Designing a minibinder against a DUF177 protein

The target is a DUF177 domain-containing protein from unclassified Candidatus Arthromitus. The starting binder, a helical protein of 80 residues, sits against a hydrophobic stretch near the target's C-terminus.

Target sequence: MQINLREYKKNKVLKRDEEFSIPLQDLNVYDGEDFKFVDDIRVKANVLISDDLIQFKFDIHTKFSFNCSRCLIEFIKDFDLKCDDEMLLNNLDEDIILDSDQNLDFKGYIKNCVVVSIPQKKLCKDGCLGLCQKCGVDLNNNKCSCEKEEFSNAFYKLKEIFADFKEVE

Starting binder: SRERRIMRLIRKAFRSWQKDPEYVAQVLSIILGEEVSPSISSVLEFLQSMMLEELELLAKIEAFKERYGLTIEELRRMVQ

Predicted starting complex, target first:
Amino acid sequence: MQINLREYKKNKVLKRDEEFSIPLQDLNVYDGEDFKFVDDIRVKANVLISDDLIQFKFDIHTKFSFNCSRCLIEFIKDFDLKCDDEMLLNNLDEDIILDSDQNLDFKGYIKNCVVVSIPQKKLCKDGCLGLCQKCGVDLNNNKCSCEKEEFSNAFYKLKEIFADFKEVE
Amino acid sequence: SRERRIMRLIRKAFRSWQKDPEYVAQVLSIILGEEVSPSISSVLEFLQSMMLEELELLAKIEAFKERYGLTIEELRRMVQ
Repeated sequence: MQINLREYKKNKVLKRDEEFSIPLQDLNVYDGEDFKFVDDIRVKANVLISDDLIQFKFDIHTKFSFNCSRCLIEFIKDFDLKCDDEMLLNNLDEDIILDSDQNLDFKGYIKNCVVVSIPQKKLCKDGCLGLCQKCGVDLNNNKCSCEKEEFSNAFYKLKEIFADFKEVE
Repeated sequence: SRERRIMRLIRKAFRSWQKDPEYVAQVLSIILGEEVSPSISSVLEFLQSMMLEELELLAKIEAFKERYGLTIEELRRMVQ
């Protein structure tokens, strides 16, 4: 979506209610991150410019793939965010781009709003119990079997065979 | 720590297993001495019940397979 300031200067007011998307292919994906976008960012935008003040509301929807911070499973989560702000046209946020044709571009601002809103801890559910520190079992779905007295015969054989195989290489 | 490294390796492998769980289901069946259905839901259920020692062994087998190859037949022969 682009908002043209020549239209505002001509009419002294500009109001836009629009829907648009930021395509998934334009979103950065980094190796080693515990999240990634798995859908476009979809936006319902309400923009009003009046008295050299821009006011906007974005209703933002996307999907993430997260790894749970406690039990480590990968899960897909719908993400909804309402982001609103106001600022003077001569003091725009640096992520709002004004091009040579007087069009405003909010895509960078919206992406930053979304990324900043991602919680540091991503839990597959409220009250996730995580993994047992001793055995690694997912406590949400199982009781800990740390009192297990013996493993299978195959386990002991394979443990011996792979004893010297380490992360080296 | 050892636990964090093992869990990171399992998490990375799990992404691959989601696409095709058949091989890992057979590896789990061998390690645990139990029948494991070749579905991601069954694999996840067993992963959630495994001890850290069993998860470490699974991570080593998966890493070995990725570097050098390892067939299920070869793995079964190791435990005979």

Binder helices 4 and 5 initially cover target F151, F155, L158, F162 and F165. Nothing here is measured: the structures and binding effects are a prediction model's guesses, presumably sensible ones. Each mutant is made from, and compared with, the parent sequence, meaning the best design up to that point.

1. Problem: Binder M7, in helix 1, has no consistent target contact. What does M7W do? Solution: The change is predicted to be tolerated, with about the same binding, and is not kept. The binder shifts and W7 rests against target L72, a hydrophobic pairing that seems to offer no net advantage.

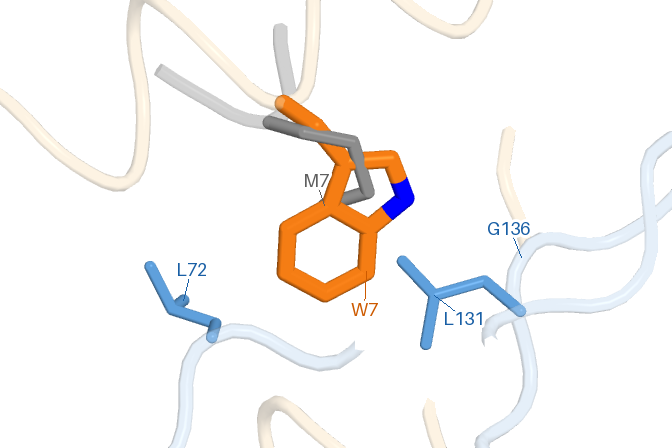
M7W is shown with target L72, L131 and G136, with the old side chain gray, the new one orange and target residues blue. The close-ups each come from a single predicted structure, whose polar contacts are dashed; only those that persist from model to model count as bonds in the text.

2. Problem: Binder R11, in helix 1, grazes target L72. How does R11H fare? Solution: Computed binding is essentially level, and the parent sequence stays. In a shifted pose, H11 lies against target R70 and L72 and hydrogen-bonds to the R70 backbone, perhaps just trading one comparable arrangement for another.

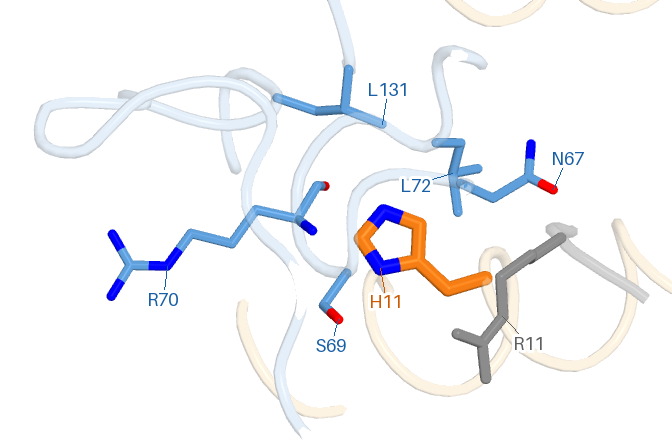
R11H is shown with target N67, S69, R70 and L72.

3. Problem: Binder V79, in helix 5, contacts target A154 and L158, and its backbone hydrogen-bonds to target K157. What follows from V79N? Solution: Predicted binding is weaker, and the mutant cannot be placed reliably. A polar amide probably suits this nonpolar patch less well than valine does.

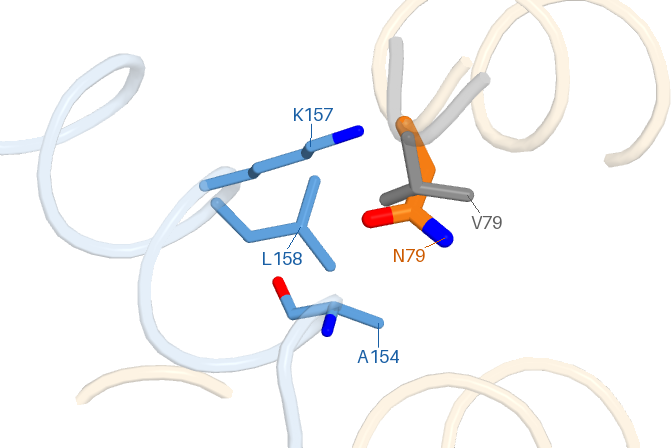
V79N is overlaid on the parent pose beside target A154, K157 and L158.

4. Problem: Binder L32, in helix 2, brushes target S152, while L52, in helix 4, has no regular partner. What do L32E and L52A do together? Solution: They are predicted to impair binding, leaving the pose uncertain. Losing two leucines may loosen the binder's own packing, though neither change is tested alone.

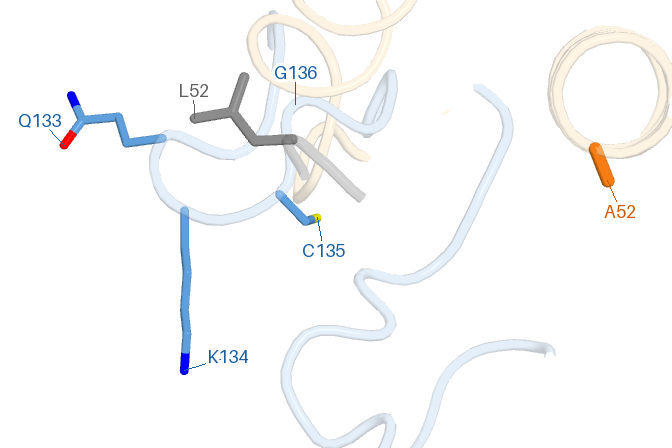
L52A is overlaid on the parent pose near target Q133, K134, C135 and G136.

5. Problem: Binder F14, in helix 1, has no stable target contact, and E54, in helix 4, lies against target F151 and F155. What happens with F14Y and E54Q? Solution: Computed binding goes up, and this mutant becomes the parent sequence. The pose shifts, with Y14 meeting target N112, V115 and V116 while Q54 keeps both phenylalanines. Binder I10 also reaches target V116, and binder R8 and R11 form salt bridges to target D85 and D93, respectively. Tyrosine may suit a partly polar surface, and neutral glutamine may sit more easily beside aromatic rings, but the credit cannot be divided.

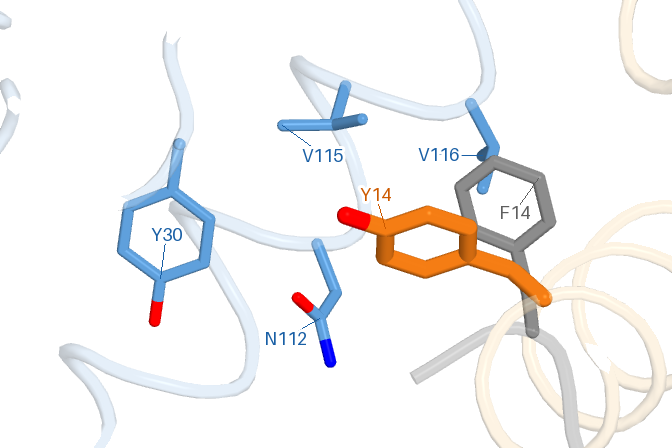
F14Y is shown with target Y30, N112, V115 and V116, with the earlier binder overlaid on the new pose.

6. Problem: Binder T71 lies in a loop and makes no lasting target contact. What is the effect of T71D? Solution: It is predicted to be severely damaging, and no dependable pose emerges. Interface contacts do not explain this; aspartate might disturb the turn between helices 4 and 5.

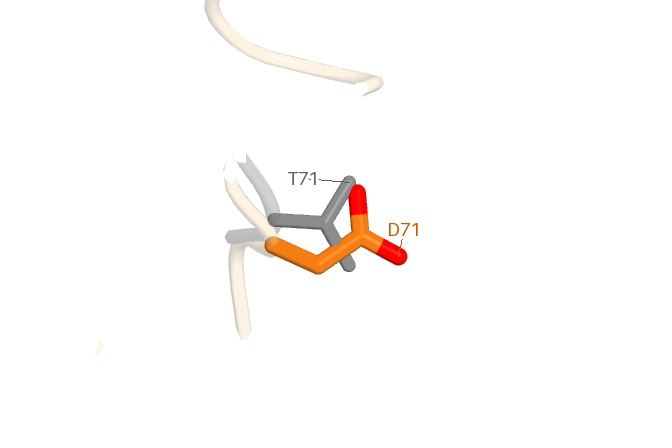
T71D is shown with no target residue close enough to draw.

7. Problem: Binder I10, in helix 1, leans on target V116. How does I10R compare? Solution: Computed binding goes down. R10 still touches V116, but binder R11 exchanges target D95 and V116 for D85 and Y109, and binder K12 loses its salt bridge to target E167. The added charge may unsettle this already basic helix.

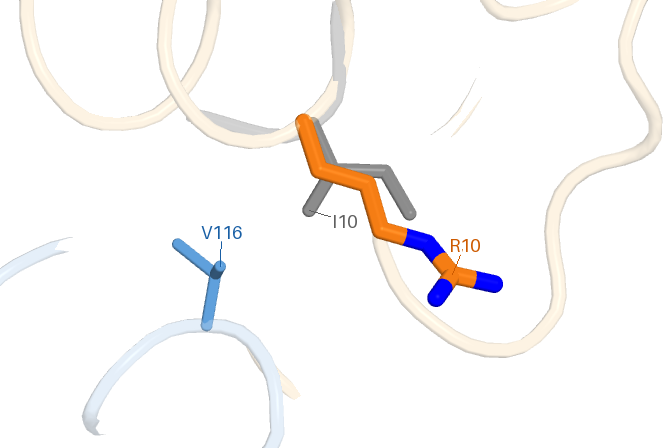
I10R is shown with target V116.

8. Problem: Binder R4, in helix 1, forms salt bridges to target D84 and E86 and touches D85; binder F64, in helix 4, meets target F162 and F165. What do R4K and F64Y do? Solution: Predicted binding is far weaker, with no trustworthy placement. Lysine lacks arginine's broad hydrogen-bonding group, and tyrosine brings a hydroxyl into a nonpolar contact, so either could be responsible.

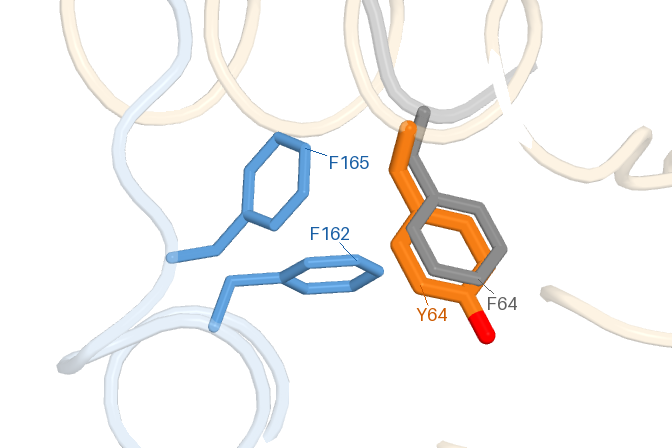
F64Y is shown with target F162 and F165.

9. Problem: Binder K12, in helix 1, pairs with target E167, and A63, in helix 4, touches target F165. What comes of K12G with A63L? Solution: The pair is predicted to diminish binding sharply, and the pose is unresolved. Glycine removes a charge and may destabilize the helix, while leucine may crowd a space that fits alanine.

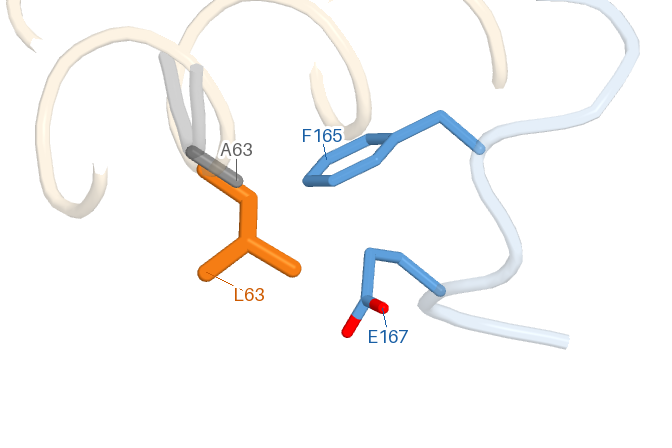
A63L is shown with target F165 and E167.

10. Problem: Binder R8, in helix 1, makes a salt bridge to target D85 and a hydrogen bond to the E86 backbone; binder L32, in helix 2, skims target S152. What about R8L with L32M? Solution: Computed binding goes down steeply, without a credible pose. Leucine cannot make arginine's polar bonds, a plausible cause, although methionine could also alter the binder's packing.

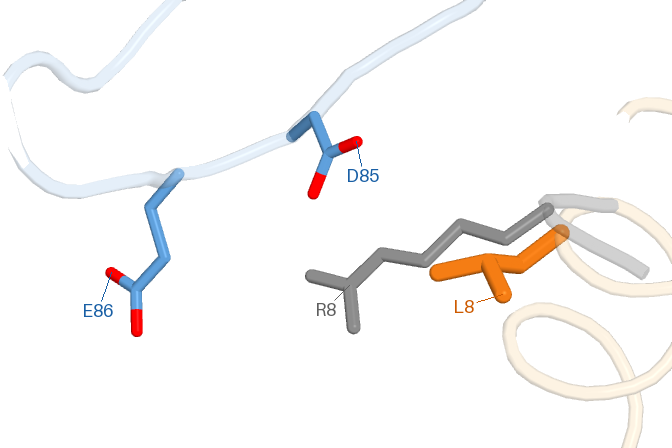
R8L is shown with target D85 and E86.

11. Problem: Binder E34, in a loop, rests against target K134 and forms a salt bridge with it. What does E34Q do? Solution: The change is predicted to be advantageous and joins the parent sequence. Q34 only grazes K134, and the salt bridge from binder K12 to target E167 also disappears. These contacts do not explain the gain, but they suggest that neither bridge is essential.

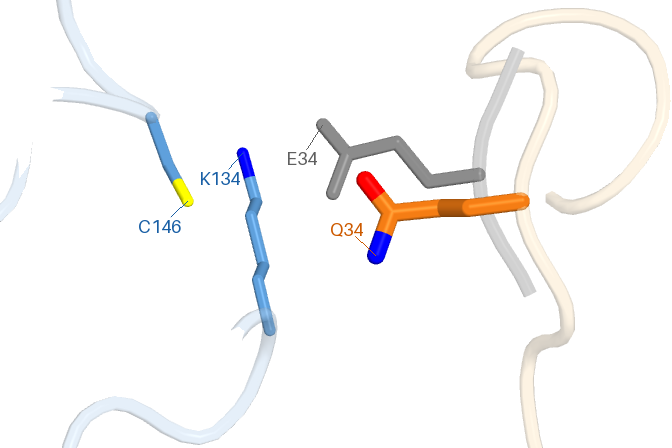
E34Q is shown with target K134 and C146.

12. Problem: Binder L32, in helix 2, lightly touches target S152, while L57, in helix 4, nestles among target F155, L158 and F162. How do L32Y and L57F fare? Solution: They are predicted to impair binding. Neither new ring holds a target contact, and binder E45, M51 and E53 lose their packing with target Q133, F151 and F155, respectively. Extra bulk at either position may prevent a close fit.

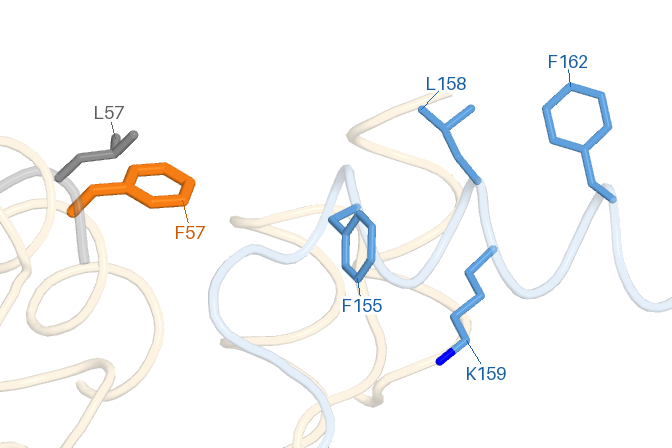
L57F is shown with target F155, L158, K159 and F162.

13. Problem: Binder R4, in helix 1, pairs with target D84 and touches D85; binder L44, in helix 3, sits against target V115, V116 and Q120. What follows from R4N and L44S? Solution: Predicted binding is much weaker, and the binder has no reliable position. The changes remove a positive charge and a hydrophobic side chain, and either loss could matter.

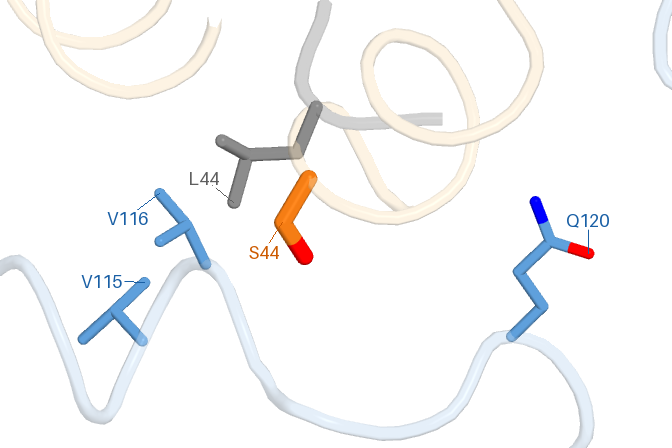
L44S is shown with target V115, V116 and Q120.

14. Problem: Binder L44 contacts target V115, V116 and Q120, while E56, in helix 4, just reaches target E167. What happens with L44F and E56D? Solution: The combination is predicted to be very damaging, with no convincing pose. Phenylalanine may be too large for leucine's place, and aspartate tends to favor helices less than glutamate does.

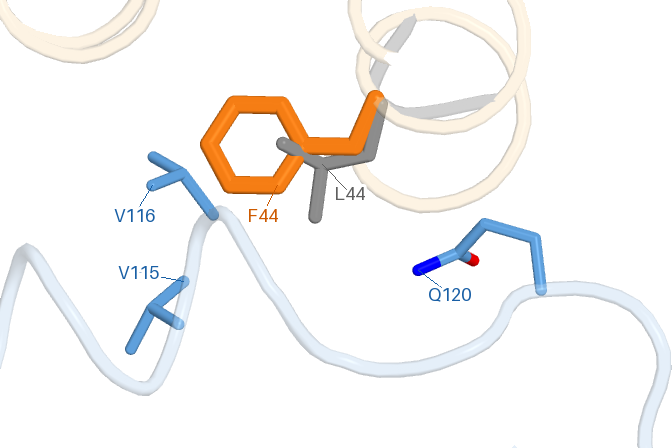
L44F is overlaid on the parent pose beside target V115, V116 and Q120.

15. Problem: Binder G33, in a loop, brushes target S152, and I40, in helix 3, touches target Y30. What do G33H and I40L do? Solution: They are predicted to boost binding, and both enter the parent sequence. H33 still only brushes S152, whereas L40 contacts target Y30, E33 and F35 and makes a backbone hydrogen bond to target E33. Leucine's different branching may fit this aromatic patch better, though a contribution from histidine cannot be excluded.

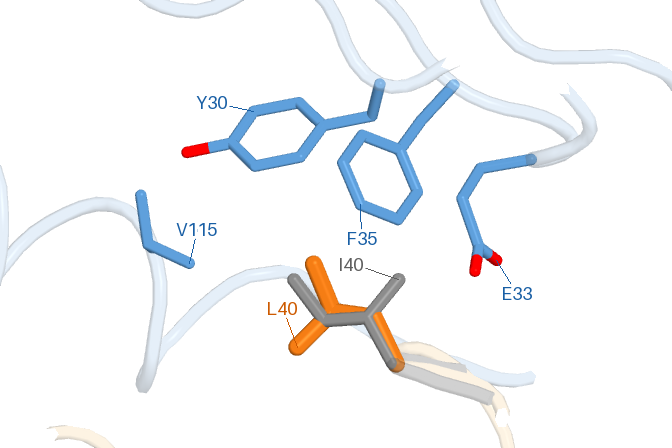
I40L is shown with target Y30, E33, F35 and V115.

16. Problem: In binder helix 4, E56 grazes target E167, and L57 fits against target F155, L158 and F162. What is the effect of E56M with L57K? Solution: Computed binding goes down a long way. The pose shifts, neither new residue holds a contact, and binder R11, I31 and E45 lose polar bonds to target D95, S152 and Q133, respectively. Placing a charge in the hydrophobic patch is a likely cause, though it is not isolated.

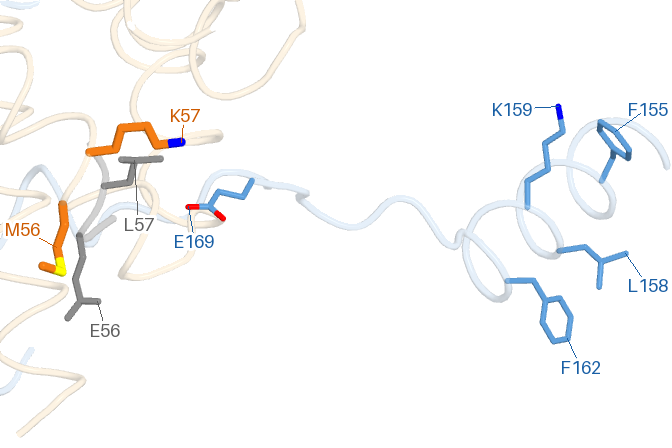
L57K and E56M are shown with target F155, L158, K159, F162 and E169.

17. Problem: Binder Q48, in helix 3, hydrogen-bonds to the target backbone at V116 and I118. Binder K60, in helix 4, does so at F162 and A163 and also lies against F162. How do Q48N and K60R compare? Solution: They are predicted to diminish binding greatly, leaving the placement in doubt. Backbone hydrogen bonds need precise geometry, so asparagine may fall short or arginine may fit poorly.

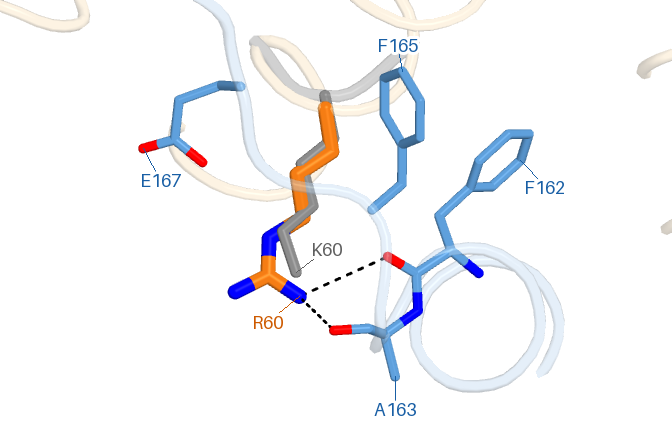
K60R is shown with target F162, A163, F165 and E167.

18. Problem: Binder I10, in helix 1, touches target V116, and R67, in helix 4, lies along target F165. What comes of I10L with R67E? Solution: Predicted binding is far weaker. L10 retains V116 and binder M7 gains target C113, but E67 scarcely reaches F165, and binder E45 and F46 lose target Q133. Glutamate is probably a poorer partner for an aromatic ring than arginine, although I10L may share the blame.

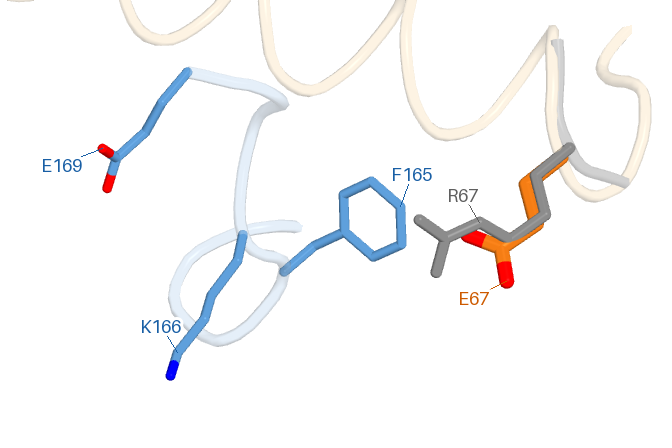
R67E is shown with target F165, K166 and E169.

The best design overall is mutant 15, which carries F14Y, G33H, E34Q, I40L and E54Q. Its predicted binding is far stronger than that of the starting binder, and its interface is modelled with confidence.

Final binder: SRERRIMRLIRKAYRSWQKDPEYVAQVLSIILHQEVSPSLSSVLEFLQSMMLEQLELLAKIEAFKERYGLTIEELRRMVQ

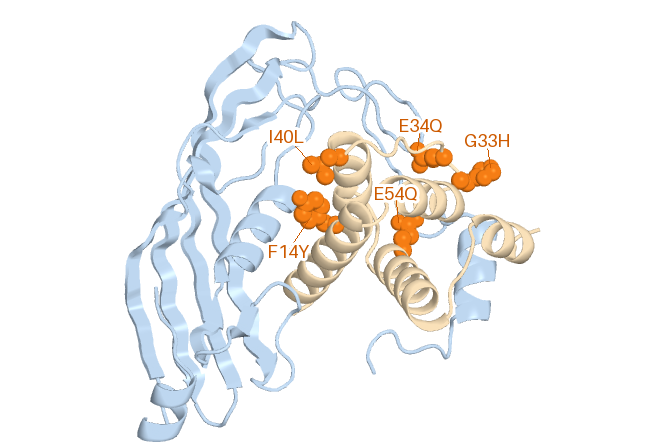
The whole final complex is shown with the target pale blue, the binder pale orange and the side chains that differ from the start as orange spheres.

The predictions favor a binder that covers two hydrophobic regions of this target. Along the C-terminal stretch, binder L57, I61, F64, L75, M78 and V79 supply nonpolar side chains for target F155, L158, F162 and F165. Small A63 and long R67 of the binder also meet target F165, and neutral Q54 lies beside target F151 and F155. In the second region, binder I10, Y14 and L44 gather around target V115 and V116, while binder L40 reaches target Y30 and F35.

Around these patches, the favored design places arginines at binder positions 4, 8, 11 and 15, opposite target D84, D85 and D93 to D95. It also keeps binder Q48 and K60 for hydrogen bonds to the target backbone. The salt bridges from binder positions 12 and 34 appear dispensable.

The predictions argue against arginine at binder position 10, aspartate at 71 and asparagine at 79. With less certainty, because the changes come in pairs, they also discourage making L44 or L57 polar or aromatic, replacing R4, R8, L32 or R67, and altering the reach of Q48 or K60. Even a chemically similar side chain may be a poor substitute where the fit is close.